# Mutational analysis of an antibody Fv modelled against an IclR-ED domain-containing protein

Target, an IclR-ED domain-containing protein from Candidatus Aerophobetes bacterium Ae_b3b (possibly one domain of it): MQKLMEKSKETVELAILDDKEIVYIDKHESYESIRLVAHIGSRYSTLHPTAVGKVFLAYMSEEDFEYIIRERGLKQFTQNTITDAEKLKEELKEIRANGYAFDDQEVRLGVRRIAAPIFDHSKKIAGVIGIAGPTFRMRRGRKEELGRIVKQAAGEISNELGWDRSKNKT

Starting Fv: VH: EVQLQQSGPELVKPGASVKISCKTSGYPLTGKGYYWVKQSLGKSLEWIGGNNQLSGEITYKQFFKGKATLTVDKSSSTAYMELRSLTSEDSAVYYCARPNIFYIYGLQFWGQGTSVTVSS VL: DIVMTQSQKFMSTSVGDRVSVTCKSSQNVRYKLAWYQQKPGQSPKALIYSASNRFSGVPDHFTGSGSGTDFTLTISNVQSADLAEYFCQQGYSEPWTFGGGTKLEIK

Predicted complex (target, then binder):
């Protein structure tokens, strides 16, 4: 996590999905004077607007996905929040293809997030690693750069859990 | 590979104290998620306490409050359990154990155990 | 404290058999249940997390099932290497608690 914070200069967050809620399990805060602050142990039931939540939605079963959509809806937080289930499914497909998710001010204006999945030995999602920061540092033109950096960090952790990249599905 | 190495066996007299160490290698440096388990000969496993994987707060099972003191040195990846005022009922094997960092409700990694024998 | 009960302390079986070790919690622990194997003179070895998921390196003839209060560890096609004591553990609420154990023996 320290290396990712040093490369991105943004707060790094590590999360799991527990009882269909996001639980942050570790963090490494940015040393910048203006930064995002994460609270370890915080639980969030809202998944669809955050990069972390979208990664979990992209890799959960269709049954669990439909349950969450039916029970929780797609509440709007900003003008950028995805509130249409079909549009969300399209973004989840892109996330699976690219290996990272991007949250362009979908929860709070002025905040961007990028997150990538961590896989275990059974090729199941074990958790999500991501970065979060203000738009003036996480500029839109940096999406692919930061996405690659976060995806690489996620891949390194996945390898430590016994995930074999050479067997990736197309 | 994650390995938890505990300090060696202890043979002590009633009323003494012992301090058991548990050093971790191959585990991310978090300073959290060190749990301790007691097993008396021929008996089940009994959770003593630990520093919570999320909060880092040290908690004890009620019976072990005042008996055990748990500390962690994050920089050396070493946890300690001190047992005080030992009696024959404290004779047991003591394990340190740590969860998987992504599955925090179970104990994937276990030390080899430290046998503590309180002489009669 | 949540009490974990393994009603069978001893089970006798033969190589090739299918056995089921049961565990009941005094309260709903959802899926936050783990199973451990302990051979004589050894540390516990983690088998199952979240009631049904195998840890890395655990043979697939170990199967966990159940949720809430009733849980089962099934060992299909028992092998001599499976002779051990088996414990359940809940991780829903601290203090975490273990079952009393079930010793699996071969006739």
């Amino acid at each position: 996590m320290q290396k990712l914070m040093e490369k991105s200069k943004e707060t790094v967050e590590l999360a799991i999905l527990d009882d269909k809620e996001i639980v942050y399990i570790d963090k490494h805060e940015s040393y910048e004077s203006i930064r995002l602050v994460a609270h370890i142990g915080s639980r969030y039931s809202t998944l669809h607007p955050t990069a972390v939540g979208k990664v979990f939605l992209a890799y959960m079963s269709e049954e669990d996905f439909e349950y969450i959509i039916r029970e929780r809806g797609l509440k709007q937080f900003t003008q950028n929040t995805i509130t249409d289930a079909e549009k969300l499914k399209e973004e989840l497909k892109e996330i699976r293809a690219n290996g990272y998710a991007f949250d362009d001010q979908e929860v709070r204006l002025g905040v961007r997030r990028i997150a990538a999945p961590i896989f275990d030995h059974s090729k199941k999602i074990a958790g999500v690693i991501g970065i979060a920061g203000p738009t003036f540092r996480m500029r839109r033109g940096r999406k692919e750069e930061l996405g690659r950096i976060v995806k690489q960090a996620a891949g390194e952790i996945s390898n430590e859990l016994g995930w074999d990249r050479s067997k990736n599905k197309t | 590979e994650v390995q938890l190495q505990q300090s060696g066996p202890e043979l002590v007299k009633p009323g003494a104290s012992v301090k058991i160490s548990c050093k971790t290698s191959g585990y991310p440096l978090t300073g959290k998620g060190y749990y301790w388990v007691k097993q008396s000969l021929g008996k089940s496993l009994e959770w003593i306490g630990g520093n919570n994987q999320l909060s880092g707060e040290i908690t004890y099972k009620q019976f072990f409050k005042g008996k055990a003191t748990l500390t962690v040195d994050k920089s050396s990846s070493t946890a300690y359990m001190e047992l005080r005022s030992l009696t024959s009922e404290d004779s047991a094997v003591y394990y340190c154990a740590r969860p998987n960092i992504f599955y925090i409700y179970g104990l994937q990694f276990w030390g080899q155990g430290t046998s503590v024998t309180v002489s009669s | 404290d949540i009490v974990m009960t393994q009603s069978q302390k001893f089970m006798s079986t033969s190589v090739g058999d299918r056995v089921s070790v049961t565990c009941k919690s005094s309260q709903n622990v959802r899926y936050k249940l783990a199973w451990y194997q302990q051979k004589p003179g050894q540390s516990p070895k983690a088998l199952i997390y979240s009631a049904s998921n195998r840890f890395s390196g655990v043979p697939d003839h170990f199967t966990g099932s159940g949720s809430g209060t009733d849980f089962t560890l099934t060992i299909s096609n028992v092998q001599s290497a499976d002779l051990a004591e088996y414990f359940c553990q809940q991780g829903y609420s601290e203090p975490w608690t273990f079952g009393g154990g079930t010793k699996l023996e071969i006739k």

The site combined a hydrophobic patch (strand residues Leu14, Ile16, Ile25, Ile118, Ala126 and Gly127, with helix residues Ile157 and Leu161) and polar residues including Asp18, Asp19, Asp26, Asp120 and His121. Binder residues are labelled HC (heavy chain) or LC (light chain), and unlabelled residues belong to the target. Numbering is sequential along each chain.

All structures and binding changes were computed by a prediction model, and none was measured in the lab. Each variant was made from, and compared with, the current lead, initially the starting Fv.

## 1. LC Ser56Gly

LC Ser56Gly, in CDR-L2, left predicted binding essentially unchanged. The serine had rested against His121 and formed a backbone hydrogen bond with it, whereas glycine only grazed that residue. The contact therefore appeared to contribute little. The starting Fv remained the current lead.

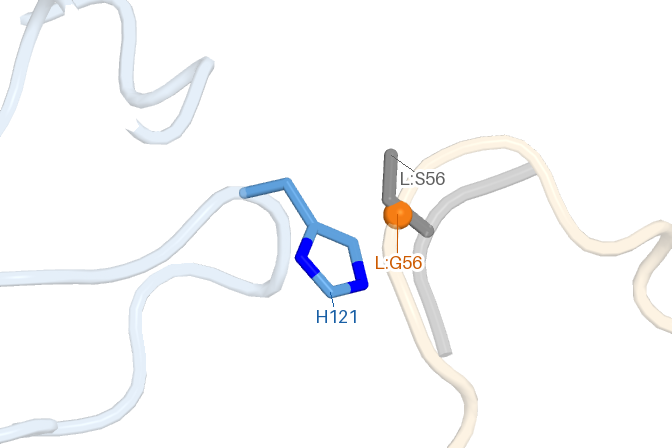
LC Ser56Gly beside His121, with the old side chain in gray, the new one in orange and target residues in blue. Only one of the repeated predictions is pictured each time, with dashes for its possible hydrogen bonds; the discussion ignores those that don't recur across predictions.

## 2. HC Phe102Asn

HC Phe102Asn, in CDR-H3, was predicted to impair binding severely. The phenyl ring had contacted Leu14, Ile16, Ile25, Ile118, Ala126, Gly127, Ile157 and Leu161, and with asparagine the Fv could not be placed reliably on the target. A small polar amide was probably unable to replace a large nonpolar ring in this environment. The mutation was discarded.

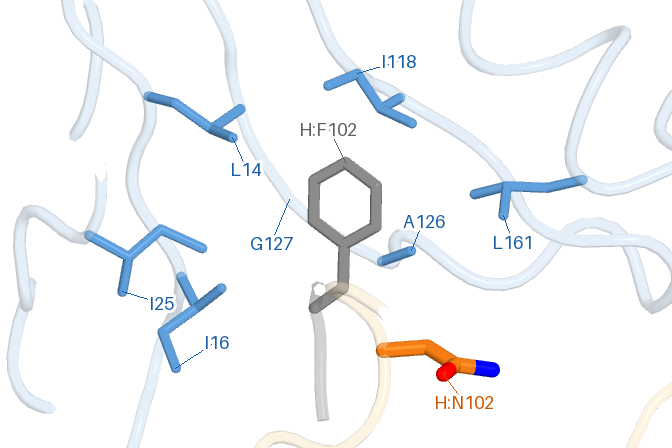
HC Phe102Asn with target residues including Leu14, Ile16, Ile118 and Leu161.

## 3. HC Ile101Tyr

The CDR-H3 variant HC Ile101Tyr was inferior by the score and was not kept. Isoleucine had made only marginal contact with Ile25, while tyrosine packed against Leu14 and hydrogen-bonded to Asp26. These added contacts did not explain the decline, although the bulkier ring may have strained the loop next to HC Phe102.

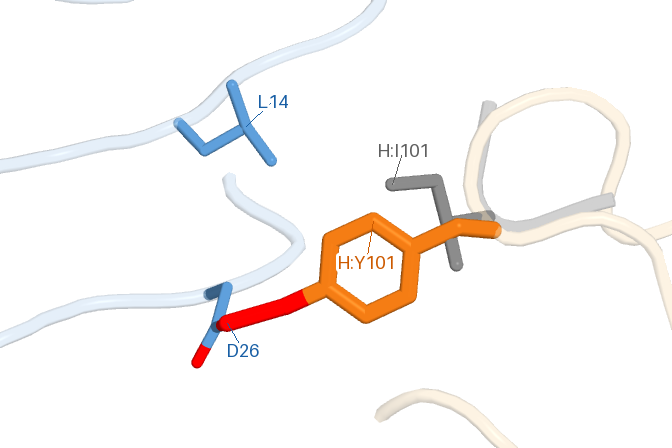
HC Ile101Tyr with Leu14 and Asp26.

## 4. HC Gln53Pro

The calculation disfavored HC Gln53Pro, in CDR-H2. Neither residue made a stable contact with the target, but HC Ile104 in CDR-H3 lost its packing against Ile16. Proline restricts the backbone, so an altered CDR-H2 shape may have disturbed the neighboring loop. Glutamine was retained.

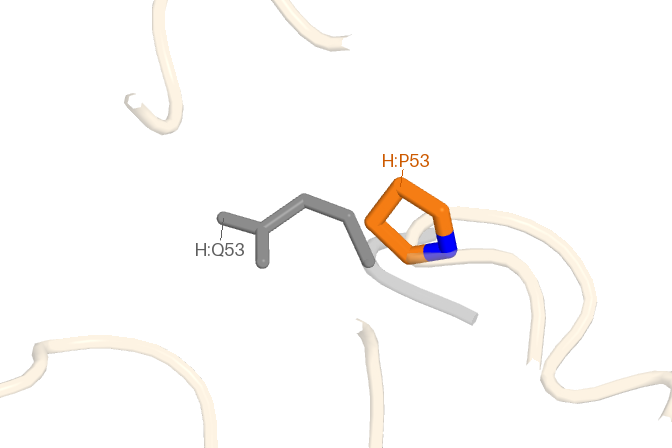
HC Gln53Pro, with no target residue near enough to be drawn.

## 5. HC Leu54Tyr and HC Phe102Tyr

The variant combining HC Leu54Tyr (CDR-H2) and HC Phe102Tyr was predicted to bind far worse and was dropped. In the current lead, the leucine lay against Ile25 and Ile40, and the phenylalanine occupied the hydrophobic patch. The double mutant gave no dependable model of the complex. Both mutations introduced extra bulk and a hydroxyl at nonpolar contacts, a plausible cause, but their effects could not be separated.

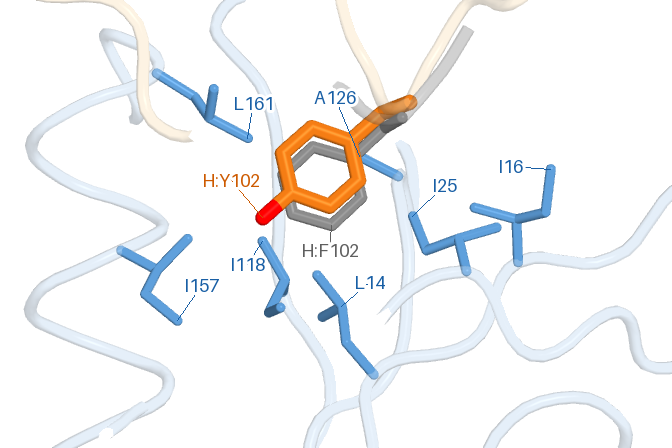
HC Phe102Tyr with target residues including Leu14, Ile25, Ile118 and Ile157.

## 6. HC Phe102Leu and LC Ser56His

Together, HC Phe102Leu and LC Ser56His were predicted to impair binding. Leucine kept contact with Leu14, Ile118 and Ala126 but lost the rest of the patch. The histidine packed against Leu161 and Gly162, giving up the serine's interactions with His121. Incomplete filling of the patch was a likely contributor, though the histidine may also have played a part. Neither mutation was carried forward.

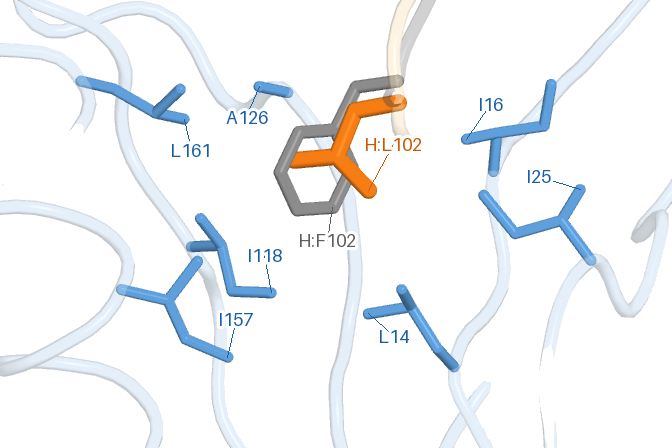
HC Phe102Leu with target residues including Leu14, Ile118 and Ala126.

## 7. HC Phe102Met

HC Phe102Met alone was disfavored by the calculation. Methionine reached Leu14, Ile25, Ala126, Gly127 and Leu161, but not Ile16, Ile118 or Ile157. Hydrophobicity thus seemed insufficient by itself, as a slender, flexible chain covered less of the patch than a broad, rigid ring. The current lead kept its phenylalanine.

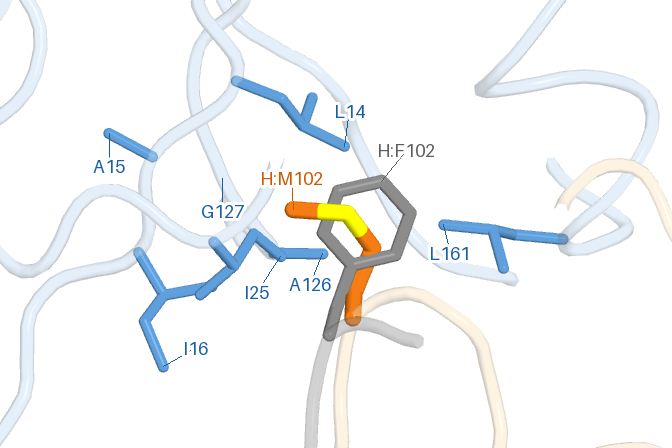
HC Phe102Met with target residues including Leu14, Ile25, Ala126 and Leu161.

## 8. LC Ser56Asn

LC Ser56Asn was about level with the current lead by the score and was not adopted. Asparagine still lay against His121 but lacked the backbone hydrogen bond. As with glycine, losing that bond carried no evident cost.

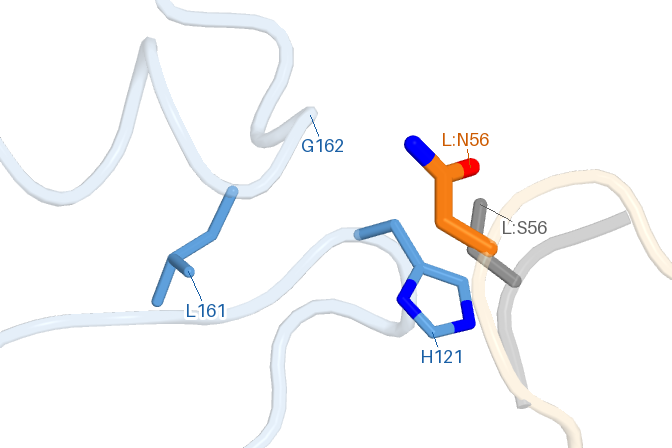
LC Ser56Asn with His121, Leu161 and Gly162.

## 9. HC Tyr105His

HC Tyr105His, in CDR-H3, was predicted to improve binding. Like tyrosine, histidine packed against Asp18 and hydrogen-bonded to it. Elsewhere, LC Arg30 in CDR-L1 added packing to its existing salt bridge with Asp19. The smaller ring may have let the Fv settle closer to these acidic residues while still supplying a hydrogen bond donor. This variant became the current lead.

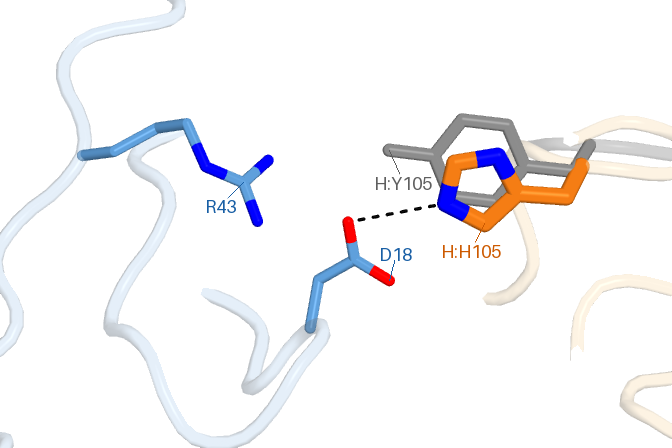
HC Tyr105His with Asp18 and Arg43.

## 10. HC Ile104Glu

The CDR-H3 mutation HC Ile104Glu was strongly disfavored by the calculation and was rejected. Isoleucine had packed against Ile16, whereas glutamate placed a negative charge near Asp18. HC His105 lost both its hydrogen bond and its packing with Asp18, and HC Phe102 lost contact with Ile16. New packing of HC Ile101 against Ile25 did not compensate. Charge repulsion and the loss of a nonpolar contact probably combined to displace the loop.

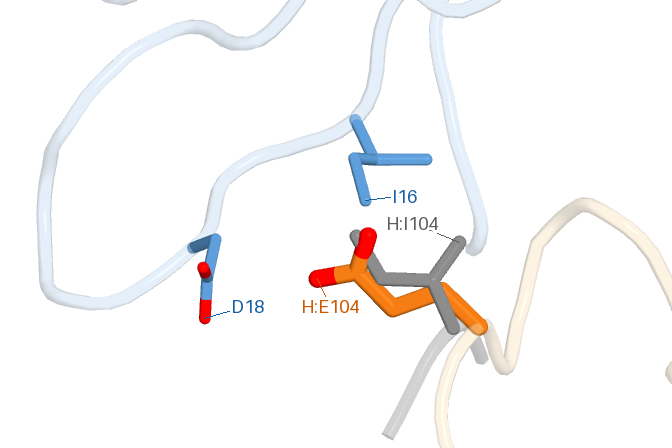
HC Ile104Glu with Ile16 and Asp18.

## 11. HC Thr30Val

The variant carrying HC Thr30Val, in CDR-H1, was predicted to bind better and became the current lead. Neither threonine nor valine contacted the target consistently. However, HC Leu29 now packed against Glu160 and Leu161, and HC Lys32 formed a salt bridge with Asp26. Exchanging a hydroxyl for a methyl group appeared to act indirectly, perhaps by repositioning CDR-H1 so that nearby side chains could engage.

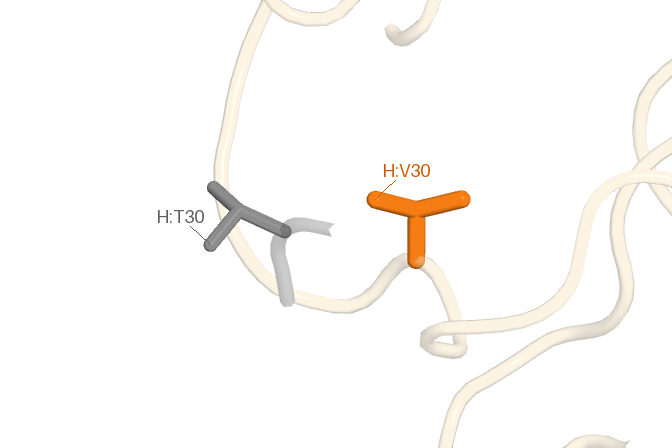
HC Thr30Val, with the previous binder superposed on the new pose and no target residue near enough to be drawn.

## 12. LC Tyr49His and LC Phe55Tyr

The pairing of LC Tyr49His (framework) with LC Phe55Tyr (CDR-L2) was superior by the score, and both mutations entered the current lead. LC Tyr49 had hydrogen-bonded to Asp120, while the histidine made no lasting target contact. At LC position 55, both aromatic residues only brushed His121. The contacts did not account for the gain, and neither mutation could be credited individually.

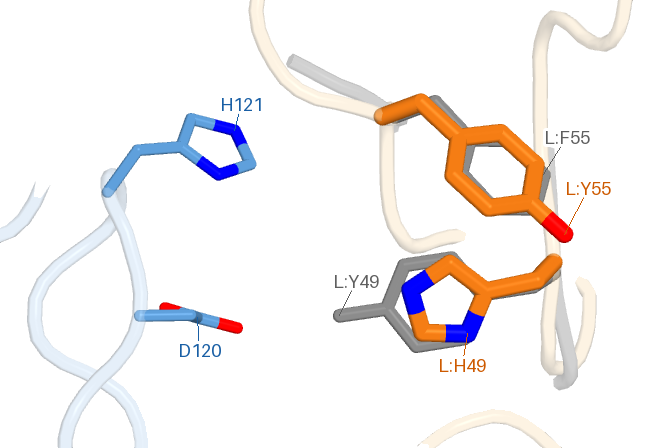
LC Tyr49His and LC Phe55Tyr with Asp120 and His121.

## 13. HC Lys32Arg and LC Ser56Thr

HC Lys32Arg (CDR-H1) with LC Ser56Thr had no appreciable effect on predicted binding. Arginine packed against Ile40 instead of forming the lysine's salt bridge with Asp26. Threonine kept the packing against His121 and added a backbone hydrogen bond with it, plus a hydrogen bond to the Leu161 backbone. The loss and gains may have cancelled, or each may have been minor. The current lead stayed as it was.

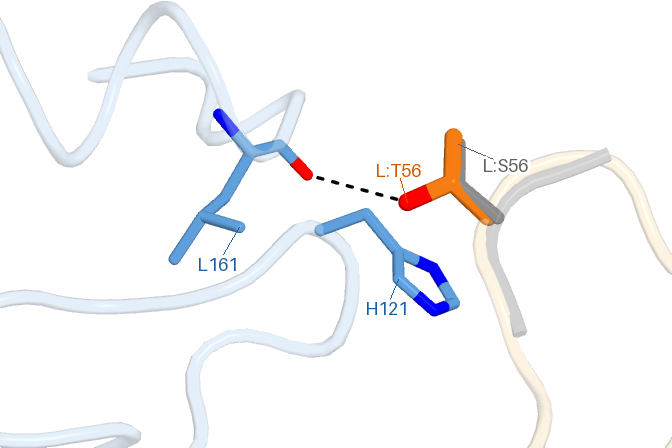
LC Ser56Thr with His121 and Leu161.

## 14. LC Lys32Val

LC Lys32Val, in CDR-L1, was predicted to impair binding and was set aside. Lysine had formed salt bridges with both Asp18 and Asp19, whereas the short, uncharged valine had no persistent contact with the target. This suggested that the acidic pair was best served by a long, positively charged side chain.

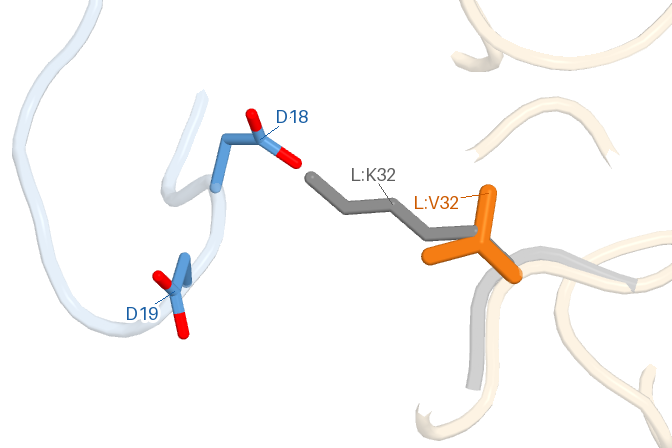
LC Lys32Val with Asp18 and Asp19.

## 15. HC Leu54Lys and HC Phe102Tyr

The combination of HC Leu54Lys and HC Phe102Tyr was far inferior by the score and was not retained. The leucine had by this stage packed against Ile25 and Gly41. Lysine instead contacted Val23 and formed a salt bridge with Asp18, but also approached the positively charged Arg43. Tyrosine preserved all of the phenylalanine's contacts.

Lost packing and repulsion at HC position 54 could explain the decline, as could the cost of burying the tyrosine hydroxyl. Both variants containing HC Phe102Tyr fared very poorly, but both also lacked HC Leu54, so the cause remained unresolved.

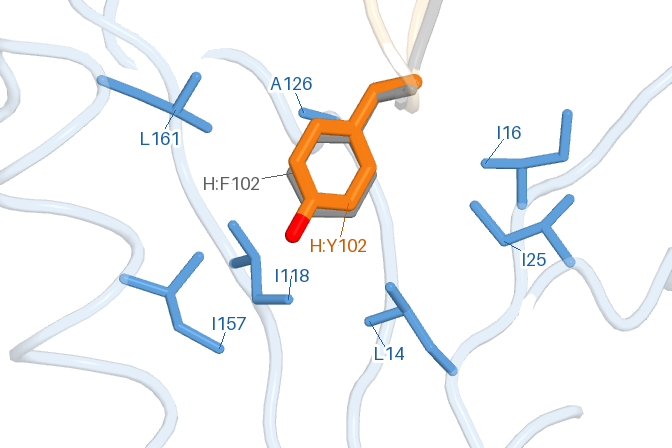
HC Phe102Tyr with target residues including Ile16, Ile25, Ala126 and Leu161.

## 16. HC Lys32Phe and LC Arg30Trp

With HC Lys32Phe and LC Arg30Trp, the Fv was predicted to bind much worse. The lysine's salt bridge with Asp26 disappeared, as did the arginine's salt bridge and packing with Asp19. Neither aromatic replacement settled against the target. Removing two positive charges that faced aspartates probably caused the decline, although the share of each was unknown. Both basic residues were kept.

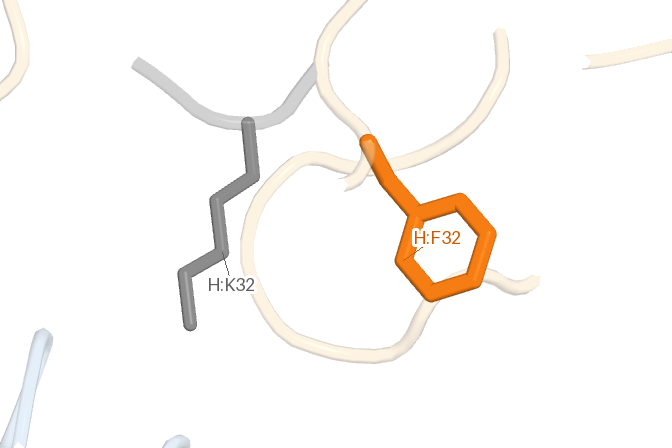
HC Lys32Phe, with the previous binder overlaid on the new pose and no target residue close enough to be shown.

## 17. LC Ser56Asp

The calculation was essentially indifferent to LC Ser56Asp. Aspartate maintained the packing against His121 and added a salt bridge with Arg165. The energy of that ion pair may have been offset by the cost of removing water from the charges, and the result matched the tolerance seen for glycine and asparagine. Serine remained in place.

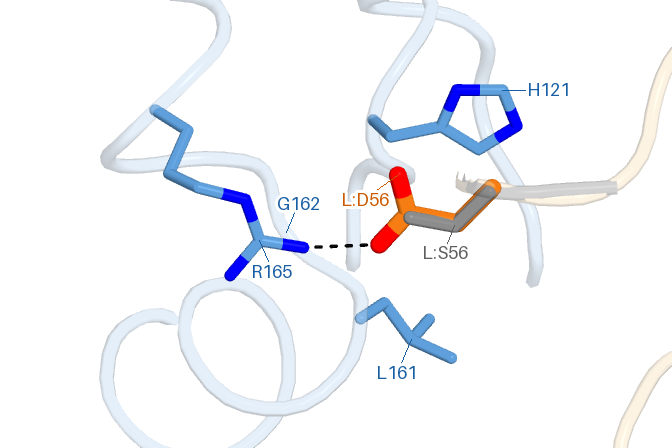
LC Ser56Asp with His121, Leu161, Gly162 and Arg165.

## Final design and requirements of the site

The best design was variant 12, which carried HC Thr30Val, HC Tyr105His, LC Tyr49His and LC Phe55Tyr. It was predicted to bind far better than the starting Fv, and its interface was modelled with confidence.

Final Fv: VH: EVQLQQSGPELVKPGASVKISCKTSGYPLVGKGYYWVKQSLGKSLEWIGGNNQLSGEITYKQFFKGKATLTVDKSSSTAYMELRSLTSEDSAVYYCARPNIFYIHGLQFWGQGTSVTVSS VL: DIVMTQSQKFMSTSVGDRVSVTCKSSQNVRYKLAWYQQKPGQSPKALIHSASNRYSGVPDHFTGSGSGTDFTLTISNVQSADLAEYFCQQGYSEPWTFGGGTKLEIK

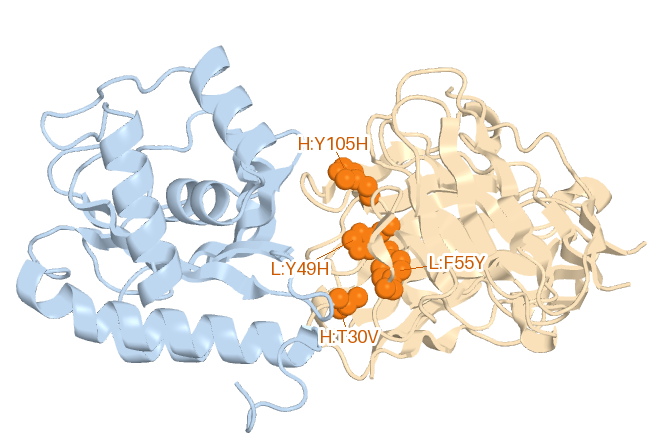
The final complex, with the target in pale blue, the binder in pale orange and side chains that differ from the start as orange spheres.

The predictions favored an interface centered on a large, nonpolar aromatic ring at HC position 102, spanning the hydrophobic patch. Nonpolar side chains accompanied it: HC Ile101 against Leu14, HC Ile104 against Ile16, HC Leu54 against Ile25 and Gly41, and HC Leu29 against Glu160 and Leu161.

At the aspartates, the calculation favored positive charges and hydrogen bond donors. LC Lys32 paired with Asp18 and Asp19, LC Arg30 with Asp19, and HC His105 with Asp18. HC Lys32 paired with Asp26, although the need for that salt bridge was not tested alone. The final model also contained hydrogen bonds from HC Tyr103 to Asp120 and from LC Asn53 to Lys124, and a backbone hydrogen bond between LC Arg54 and His121, none of which was probed by mutation. LC position 56 tolerated several small side chains without benefit.

The predictions argued against replacing HC Phe102 with smaller or polar residues, placing a negative charge near Asp18, or removing the basic residues facing the aspartates. Tyrosine at HC position 101 and proline at HC position 53 were also disfavored. Extra contacts did not reliably help, and the favored variants preserved the hydrophobic core and the salt bridges while making conservative changes around them.